Biochemist: The target is a LuxR C-terminal-related transcriptional regulator from Streptomycetaceae: MSRPWEPTPGQPLTGRQQEFLQRTADGESWQQIGTAMGLTIGGVGSLSKQVLRKLDARSAAHAVCRGYESGLLGRKPRRPTAQQLSILTLAADGLSNAQIAERLGLPLHAVRNALHETFLLLGVTRRADAIDAARRAGLIPATLRSAA

The starting design is a 66-residue minibinder: SSPEDEADDAEFEERYLRMLLARMGRDLRRELRRRGVSRRTEEQILRIFDRLADRILAAVRRRHNQ

Co-folded model of the target and the binder:
């Protein structure tokens, strides 16, 4: 005997709601989303509220998590490893890949590959964007300390 | 970052985008077939996608060469 469908927030999403969720998961701001989808900031806000309600989510981060759990989004993001974060921290301090390799006793290719995998994990293709994203996520220090 | 690091990052960006565009093309073909579009229409749509993908990759290369 089937039970009546309980209101399960998050299913089904409309095409616009799905696109909003995906762009949010990709790290776009409301301004970027509005520009991309042809919506005002108010329209993005309305769409956000609809998605949060359907996913029974308290925040955008919670909604993205629910989206991965329910299969609405692709695979779950993986966290960078401790080595990847150490390498990214040195890059944020201004060291070149060669300097990082020397500092850590690693082959240059290993440093390059670790950084590029970190870009992939953070959803970016540029070094500066990876540093910014990691700082915003609290994965690396927010600024370089000047004290020796 | 150094000019060498910038060149390495640009090569990664192009390689990543090429892989992503290839995946998107395969997903697009699969969806078109699932929806029952004619073979002629499918080929026309995928040809347009391929041209757009080529333009995107060319733009990325131009940015790297600046």
């Amino acid at each position: 005997m089937s039970r009546p469908w309980e209101p399960t927030p998050g299913q089904p999403l409309t095409g616009r709601q799905q696109e909003f969720l995906q762009r949010t998961a990709d790290g776009e701001s409301w301004q970027q989303i509005g520009t991309a989808m042809g919506l005002t900031i108010g329209g993005v806000g309305s769409l956000s509220k609809q998605v949060l309600r359907k996913l029974d989510a308290r925040s955008a981060a919670h909604a993205v998590c629910r989206g991965y759990e329910s299969g609405l989004l692709g695979r779950k993001p993986r966290r960078p490893t401790a080595q990847q974060l150490s390498i990214l921290t040195l890059a944020a301090d201004g060291l070149s890949n060669a300097q990082i390799a020397e500092r850590l006793g690693l082959p240059l290719h290993a440093v390059r590959n670790a950084l590029h995998e970190t870009f992939l994990l953070l959803g970016v293709t540029r070094r500066a964007d990876a540093i910014d994203a990691a700082r915003r996520a609290g994965l690396i220090p927010a600024t370089l300390r000047s004290a020796a | 970052s150094s000019p060498e690091d910038e060149a390495d990052d640009a090569e990664f960006e192009e390689r990543y985008l090429r892989m992503l565009l290839a995946r998107m093309g395969r997903d697009l073909r699969r969806e078109l077939r699932r929806r029952g579009v004619s073979r002629r229409t499918e080929e026309q749509i995928l040809r347009i996608f391929d041209r757009l993908a080529d333009r995107i990759l060319a733009a990325v290369r131009r940015r790297h060469n600046q």

How does it sit?

Structural biologist: Its first helix lies against the target. The binder's Asp5, Asp8, Asp9 and Glu13 face an arginine-rich surface, while its Phe12 and Tyr16 cover a hydrophobic patch around the target's Leu120. All structures and shifts in binding here are computed, not measured.

Biochemist: Binder Phe12 packs on the target's His116, Phe119 and Leu120, and Tyr16 on Leu120 and Thr125. Would binding be better or worse after F12L and Y16W?

Structural biologist: Worse, the prediction says, with no reliable pose. Shrinking one side chain while enlarging its neighbour may spoil the fit.

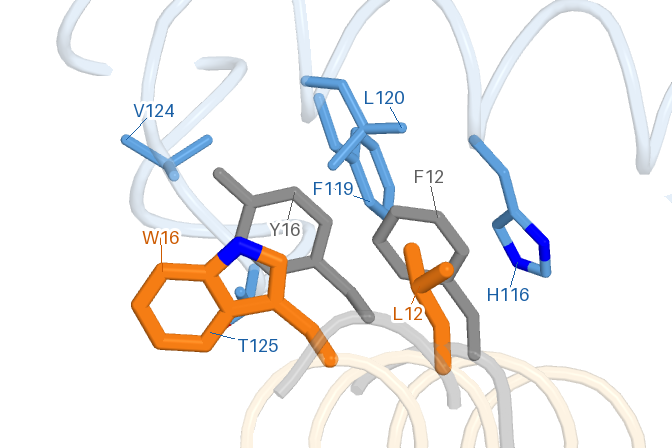
F12L and Y16W by target His116, Phe119 and Leu120, with old side chains gray, new ones orange and target residues blue. In every panel, a dashed line is a polar contact in that particular model; the description keeps to bonds found in a majority of the models.

Biochemist: Asp5 touches the target's Ser96 and Arg127 and hydrogen-bonds to Asn97; Glu13 hydrogen-bonds to Thr125 and pairs with Arg126. Does D5E with E13G outperform the template, our best design so far?

Structural biologist: No, it is predicted to underperform, and its placement is uncertain. Glycine removes a salt-bridging group and may loosen the helix.

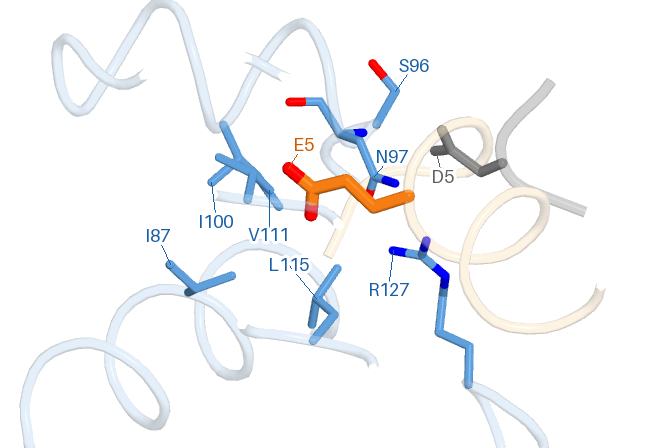
D5E overlaid near target Ser96, Asn97 and Arg127.

Biochemist: I'm tempted to drop F12Y with E13D, which alters the hydrophobic contact and the partner of target Arg126. Would I miss a better binder?

Structural biologist: No, predicted binding declines, without a dependable pose. The hydroxyl may suit the patch poorly, or aspartate may fall short.

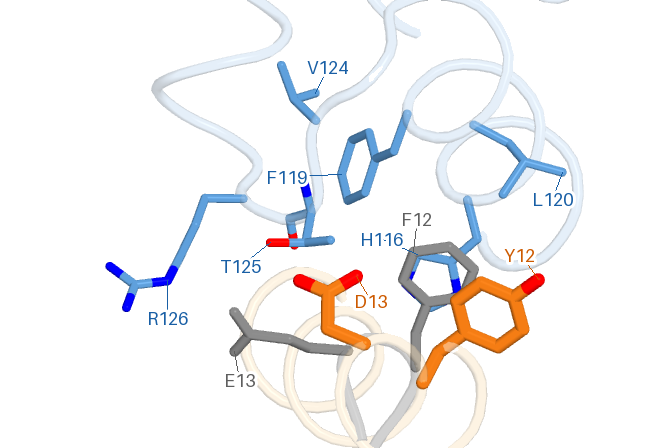
F12Y and E13D overlaid near target Phe119 and Arg126.

Biochemist: Asp5 holds the target's Asn97, Asp8 pairs with Arg112, and Tyr16 covers Leu120. Better or worse with D5Q, D8Q and Y16I?

Structural biologist: Worse, as modelled, and no clear arrangement emerges. Neutralizing acids probably weakens attraction to the arginines, though losing the ring could also matter.

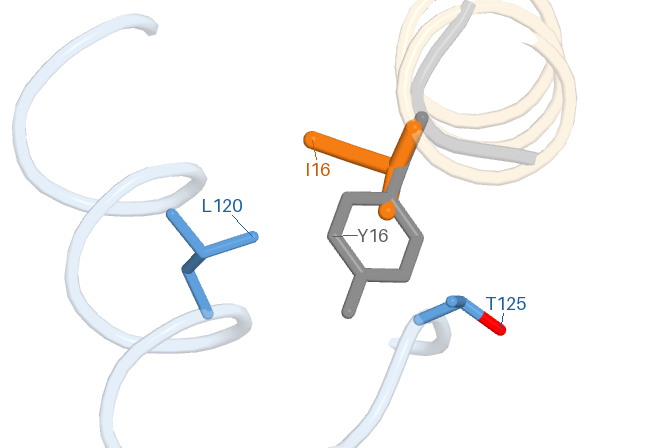
Y16I overlaid near target Leu120 and Thr125.

Biochemist: F12I, Y16I and R63H replace both rings on the patch and an arginine close to the target's Arg126. Does that beat the template?

Structural biologist: No, it is expected to bind worse, with no convincing pose. Any relief of repulsion apparently fails to offset two smaller, branched side chains.

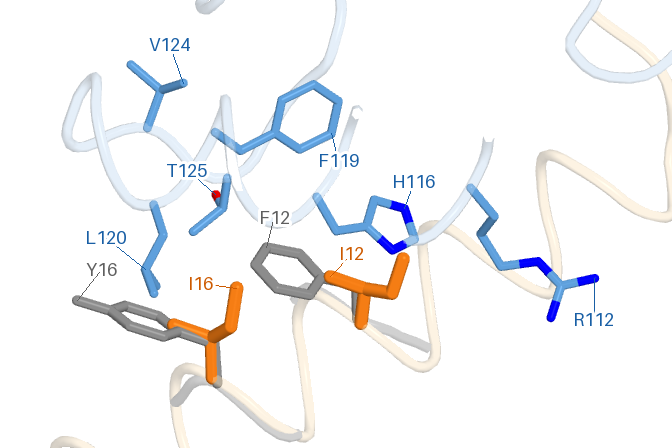
F12I and Y16I overlaid near target Phe119, Leu120 and Thr125.

Biochemist: Asp9 bonds to the target's His116 and Arg127, and Glu13 to Thr125 and Arg126. Would skipping D9L with E13K cost me a better binder?

Structural biologist: No, computed binding falls, and the binder finds no definite position. Both acids go, and lysine probably repels Arg126.

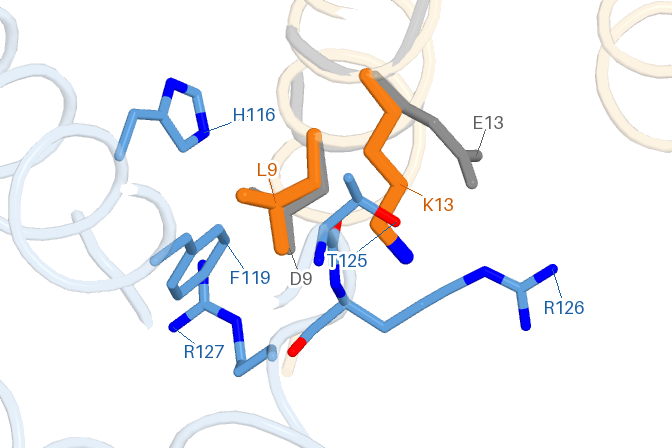
D9L and E13K overlaid near target Arg126 and Arg127.

Biochemist: Asp5 and Asp9 both contact the target's Arg127. Better or worse after D5M and D9W?

Structural biologist: Predicted worse, with an unresolved pose. Hydrophobic bulk seems a poor substitute for carboxylates at this polar site.

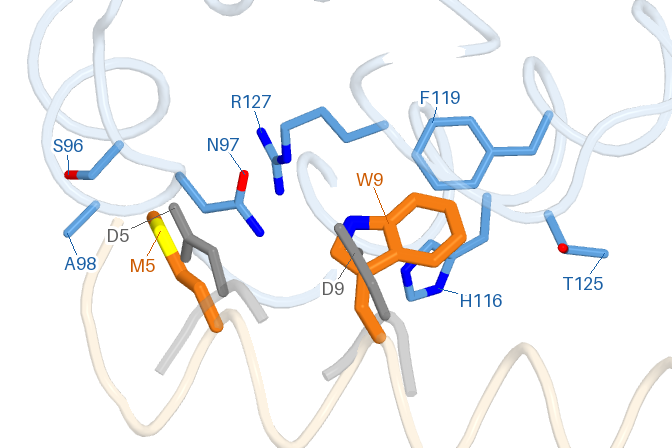
D5M and D9W overlaid near target Asn97, His116 and Arg127.

Biochemist: Does D9E with L46S outperform the template? Asp9 bonds to the target's His116 and Arg127, while Leu46, in the binder's second helix, has no lasting contact.

Structural biologist: Yes, it is predicted to, and it becomes the template. The pose shifts: Glu9 keeps the Arg127 salt bridge, hydrogen-bonds to that residue's backbone and packs on Phe119, while binder Asp8 takes over the His116 bond. Extra reach with the same charge plausibly helps, although Ser46, still away from the target, could contribute indirectly.

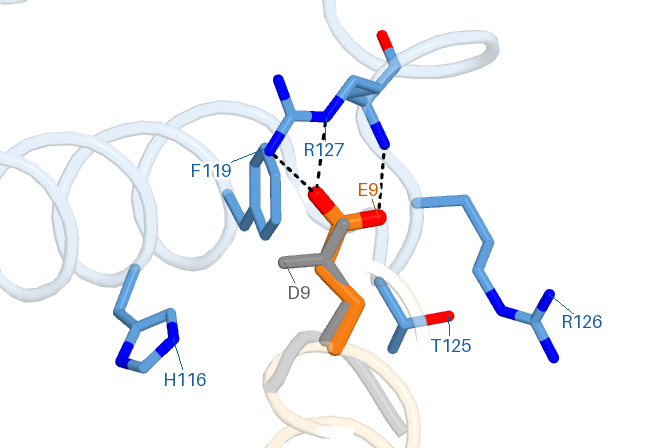
D9E near target His116, Phe119 and Arg127.

Biochemist: Asp5 now bonds to the target's Asn97 and Arg127, and Asp8 to Arg112 and His116. Would dropping D5N with D8Q mean missing an improvement?

Structural biologist: No, predicted binding is far worse, with no trustworthy pose. Amides can hydrogen-bond but cannot form salt bridges, so charge probably matters here.

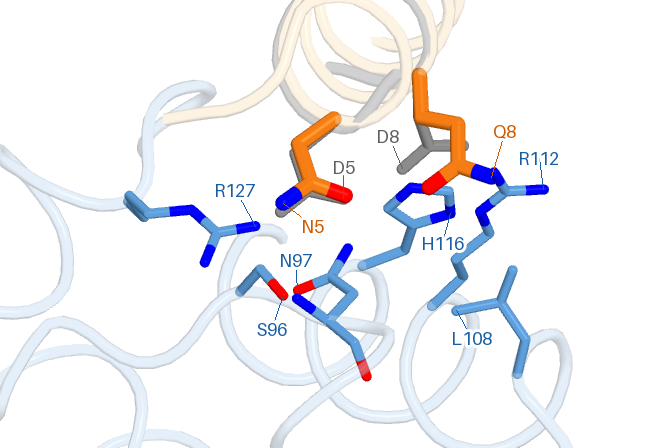
D5N and D8Q overlaid near target Asn97, Arg112 and Arg127.

Biochemist: Glu4 grazes the target's Arg112, Asp5 holds Asn97 and Arg127, and Phe12 and Tyr16 cover the patch. Better or worse after E4H, D5Y, F12L and Y16E?

Structural biologist: Far worse in the model, with no settled placement. Polar anchoring and hydrophobic packing probably suffer together.

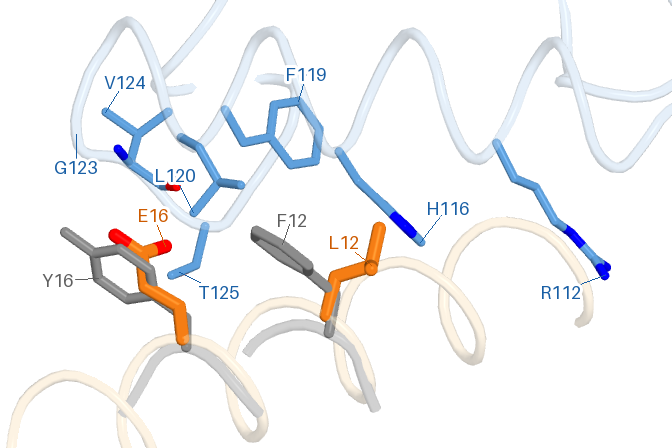
F12L and Y16E overlaid near target Phe119, Leu120 and Thr125.

Biochemist: Do D8E, F12W, E13P and Y16D together beat the template? The old residues pair with the target's Arg112 and Arg126 and cover its patch.

Structural biologist: No, the variant is predicted to underperform. In a shifted pose, Glu8 keeps Arg112 and Trp12 packs on Arg112, Leu115, His116 and Phe119. Pro13 loses the Arg126 salt bridge, Asp16 leaves Leu120 to hydrogen-bond with His116, and binder Asp5 and Glu9 each lose a hydrogen bond. Proline may distort the helix, but no single change can be blamed.

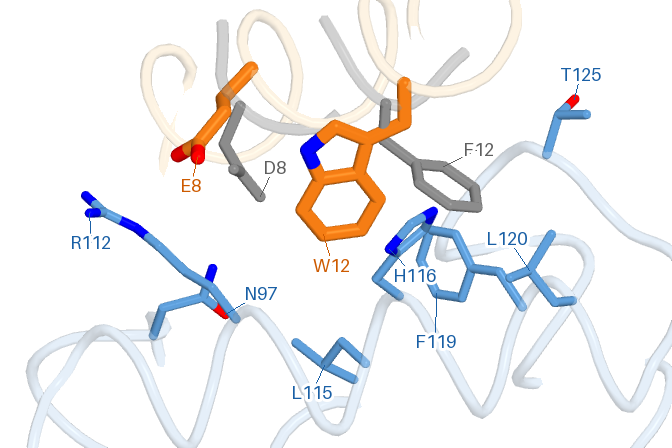
F12W and D8E near target Arg112, Leu115, His116 and Phe119.

Biochemist: Asp5 bonds to the target's Asn97 and Arg127, while Arg63 now lacks a steady partner. Would omitting D5Y with R63Y lose a better binder?

Structural biologist: No, expected binding drops sharply, and the pose is doubtful. Losing the small, charged Asp5 is the likelier cause.

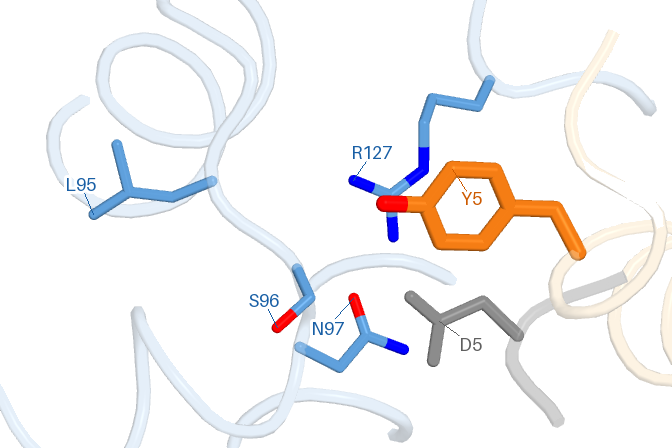
D5Y near target Ser96, Asn97 and Arg127.

Biochemist: Ala10 makes no regular contact, and Arg15 only brushes the target's His116. Better or worse after A10N and R15I?

Structural biologist: Better, by prediction, so both enter the template. The pose shifts and Asn10 hydrogen-bonds to target Arg126, though binder Glu13 loses its hydrogen bond to Thr125. Ile15 has no steady partner here. The new bond may help, as may shedding positive charge near an arginine-rich surface.

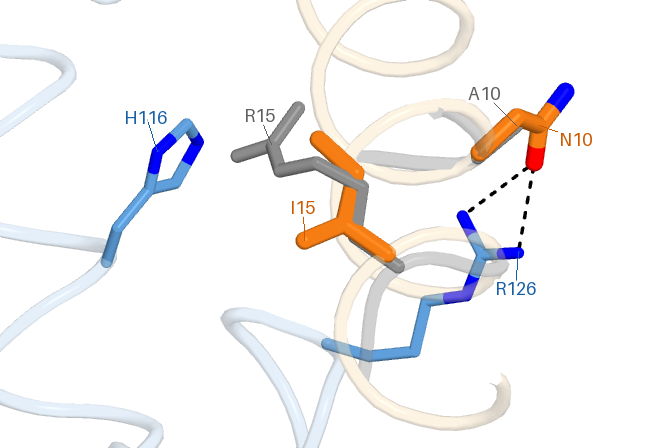
A10N and R15I near target His116 and Arg126.

Biochemist: Glu4 and Glu6 skim the target's Arg112 and Arg126, and Phe12 sits on the patch. Does the E4S, E6M, F12L variant outperform the template?

Structural biologist: No, it is predicted to fall far short, without a credible pose. Leucine may underfill the patch, and two negative charges disappear too.

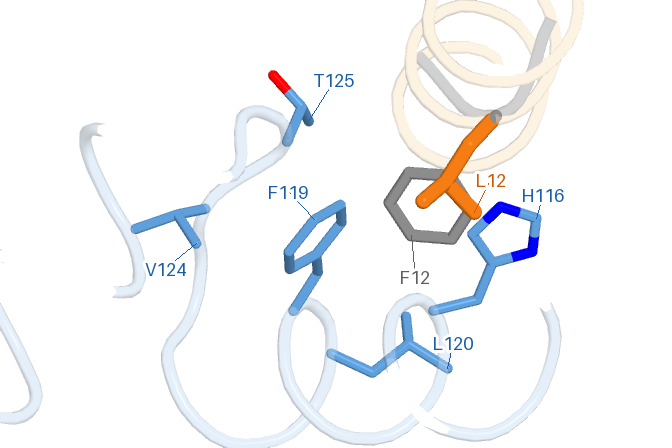
F12L overlaid near target His116, Phe119 and Leu120.

Biochemist: Asp8 holds the target's Arg112 and His116, Phe12 covers the patch, and Ala22 has no stable contact. Would I miss a gain by dropping D8E, F12E and A22Q together?

Structural biologist: No, modelled binding is much worse, with no firm placement. Pressing a carboxylate against target Phe119 and Leu120 is probably costly.

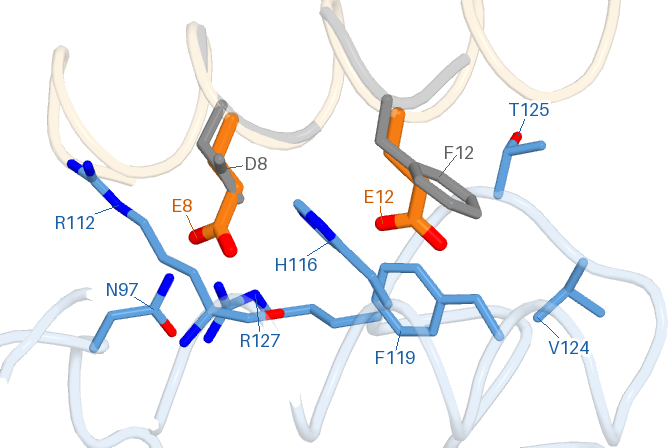
D8E and F12E overlaid near target Arg112, His116 and Phe119.

Biochemist: Phe12 packs on the target's His116, Phe119, Leu120 and Thr125, Met24 has no steady contact, and His64 grazes Arg126. Better or worse after F12W, M24A and H64N?

Structural biologist: Predicted better, making this the template. Trp12 keeps those partners and reaches target Ala61, and binder Arg23 now packs on Tyr68. Ala24 and Asn64 add no contacts. The larger ring probably covers the patch more fully, though it isn't tested alone. Its earlier setback came alongside Pro13 and Asp16.

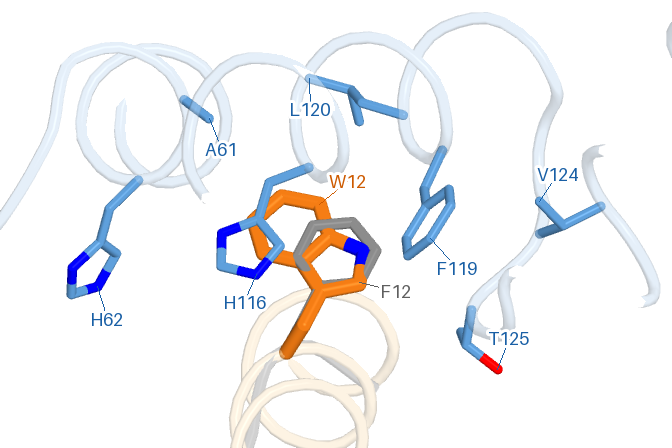
F12W near target Ala61, Phe119 and Leu120, with the old binder laid onto the new pose.

Biochemist: Does the E11Q, R18Y, R29Y, L57I variant beat the template? Glu11 pairs with the target's Arg58, Arg18 touches its Trp5 backbone and Glu69, Arg29 lies by its Arg3 and pairs with its Glu6, and Leu57 packs on its Trp5.

Structural biologist: No, it is computed to bind worse. The pose shifts, with Tyr18 on target Ala61, His62 and Cys65, and Tyr29 on Arg3 and Glu6. Gln11 merely grazes target Gly27, Ile57 loses contact, and binder Trp12 leaves Ala61 and gains Tyr68. The new packing apparently doesn't repay the lost salt bridges.

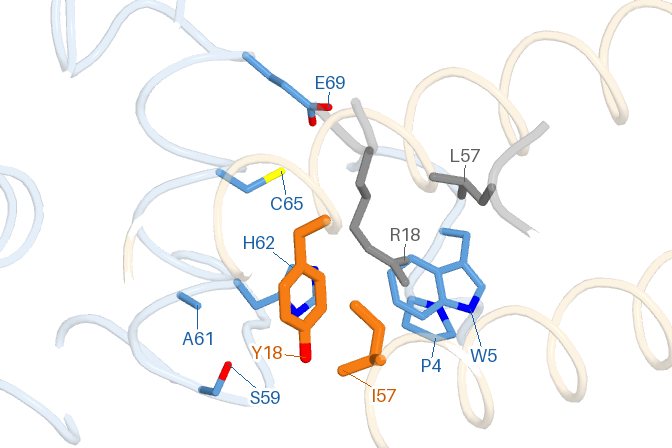
R18Y and L57I near target Trp5, His62, Cys65 and Glu69.

Biochemist: Glu6 skims the target's Arg126, and Glu11 pairs with Arg58. Would setting aside E6L with E11D forfeit a better binder?

Structural biologist: No, predicted binding declines steeply, and the pose is unreliable. Aspartate may not reach Arg58, and Glu6's charge may count despite its slight contact.

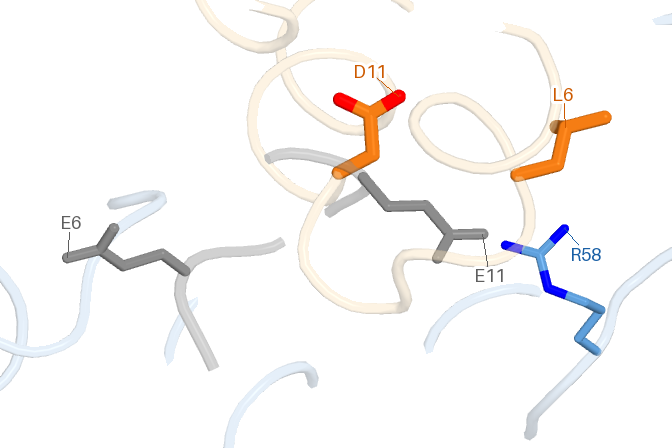
E6L and E11D overlaid, with target Arg58.

Biochemist: Arg23 packs on the target's Tyr68, while Glu14, Leu17 and Asp54 have no steady partners. Better or worse after E14A, L17T, R23I and D54A?

Structural biologist: Better, according to the prediction, and all four are carried forward. Ile23 still packs on Tyr68, and the others remain out of contact. Isoleucine may suit that ring, but the contacts don't explain the gain.

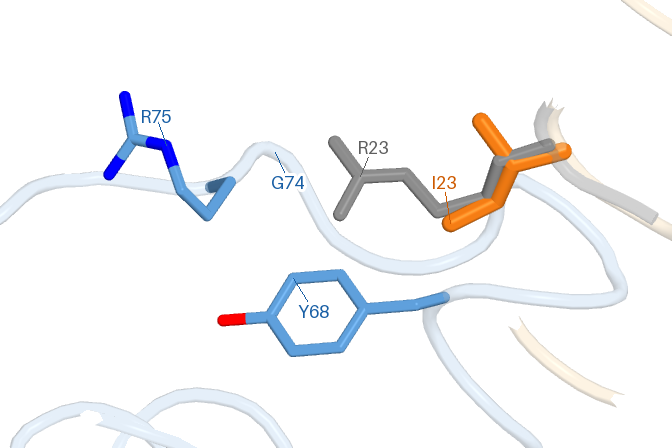
R23I near target Tyr68, Gly74 and Arg75.

Biochemist: Which design comes out best overall?

Structural biologist: That one, with a confidently modelled interface and far better predicted binding than the start: SSPEDEADENEWEAIYTRMLLAIAGRDLRRELRRRGVSRRTEEQISRIFDRLAARILAAVRRRNNQ

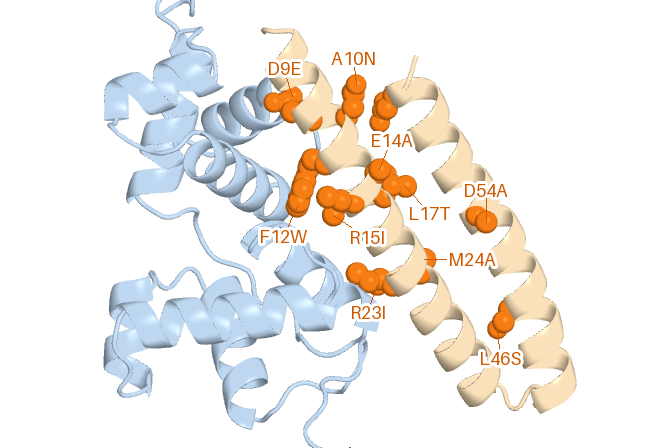
The final complex, with the target pale blue, the binder pale orange and changed side chains as orange spheres.

Biochemist: So what does this target want?

Structural biologist: The predictions favor a helix with acids surrounding a hydrophobic centre. Binder Asp5 and Glu9 engage target Arg127, with Asp5 also holding Asn97. Asp8 pairs with Arg112, Glu11 with Arg58, and Glu13 with Arg126, which also hydrogen-bonds to Asn10.

In the centre they favor large aromatics: Trp12 on the target's His116, Phe119 and Leu120, and Tyr16 on Leu120 and Thr125. Further along, hydrophobic Ile15, Met19 and Ile23 cover the target's His62, Cys65 and Tyr68, while binder Arg18 pairs with Glu69 and binder Arg26 hydrogen-bonds to the target backbone there.

They disfavor replacing Asp5, neutralizing or reversing the interface acids, shortening Glu11 or Glu13, putting smaller or charged residues at 12 and 16, and placing glycine or proline at 13. Because the changes always come in groups, each preference remains an inference.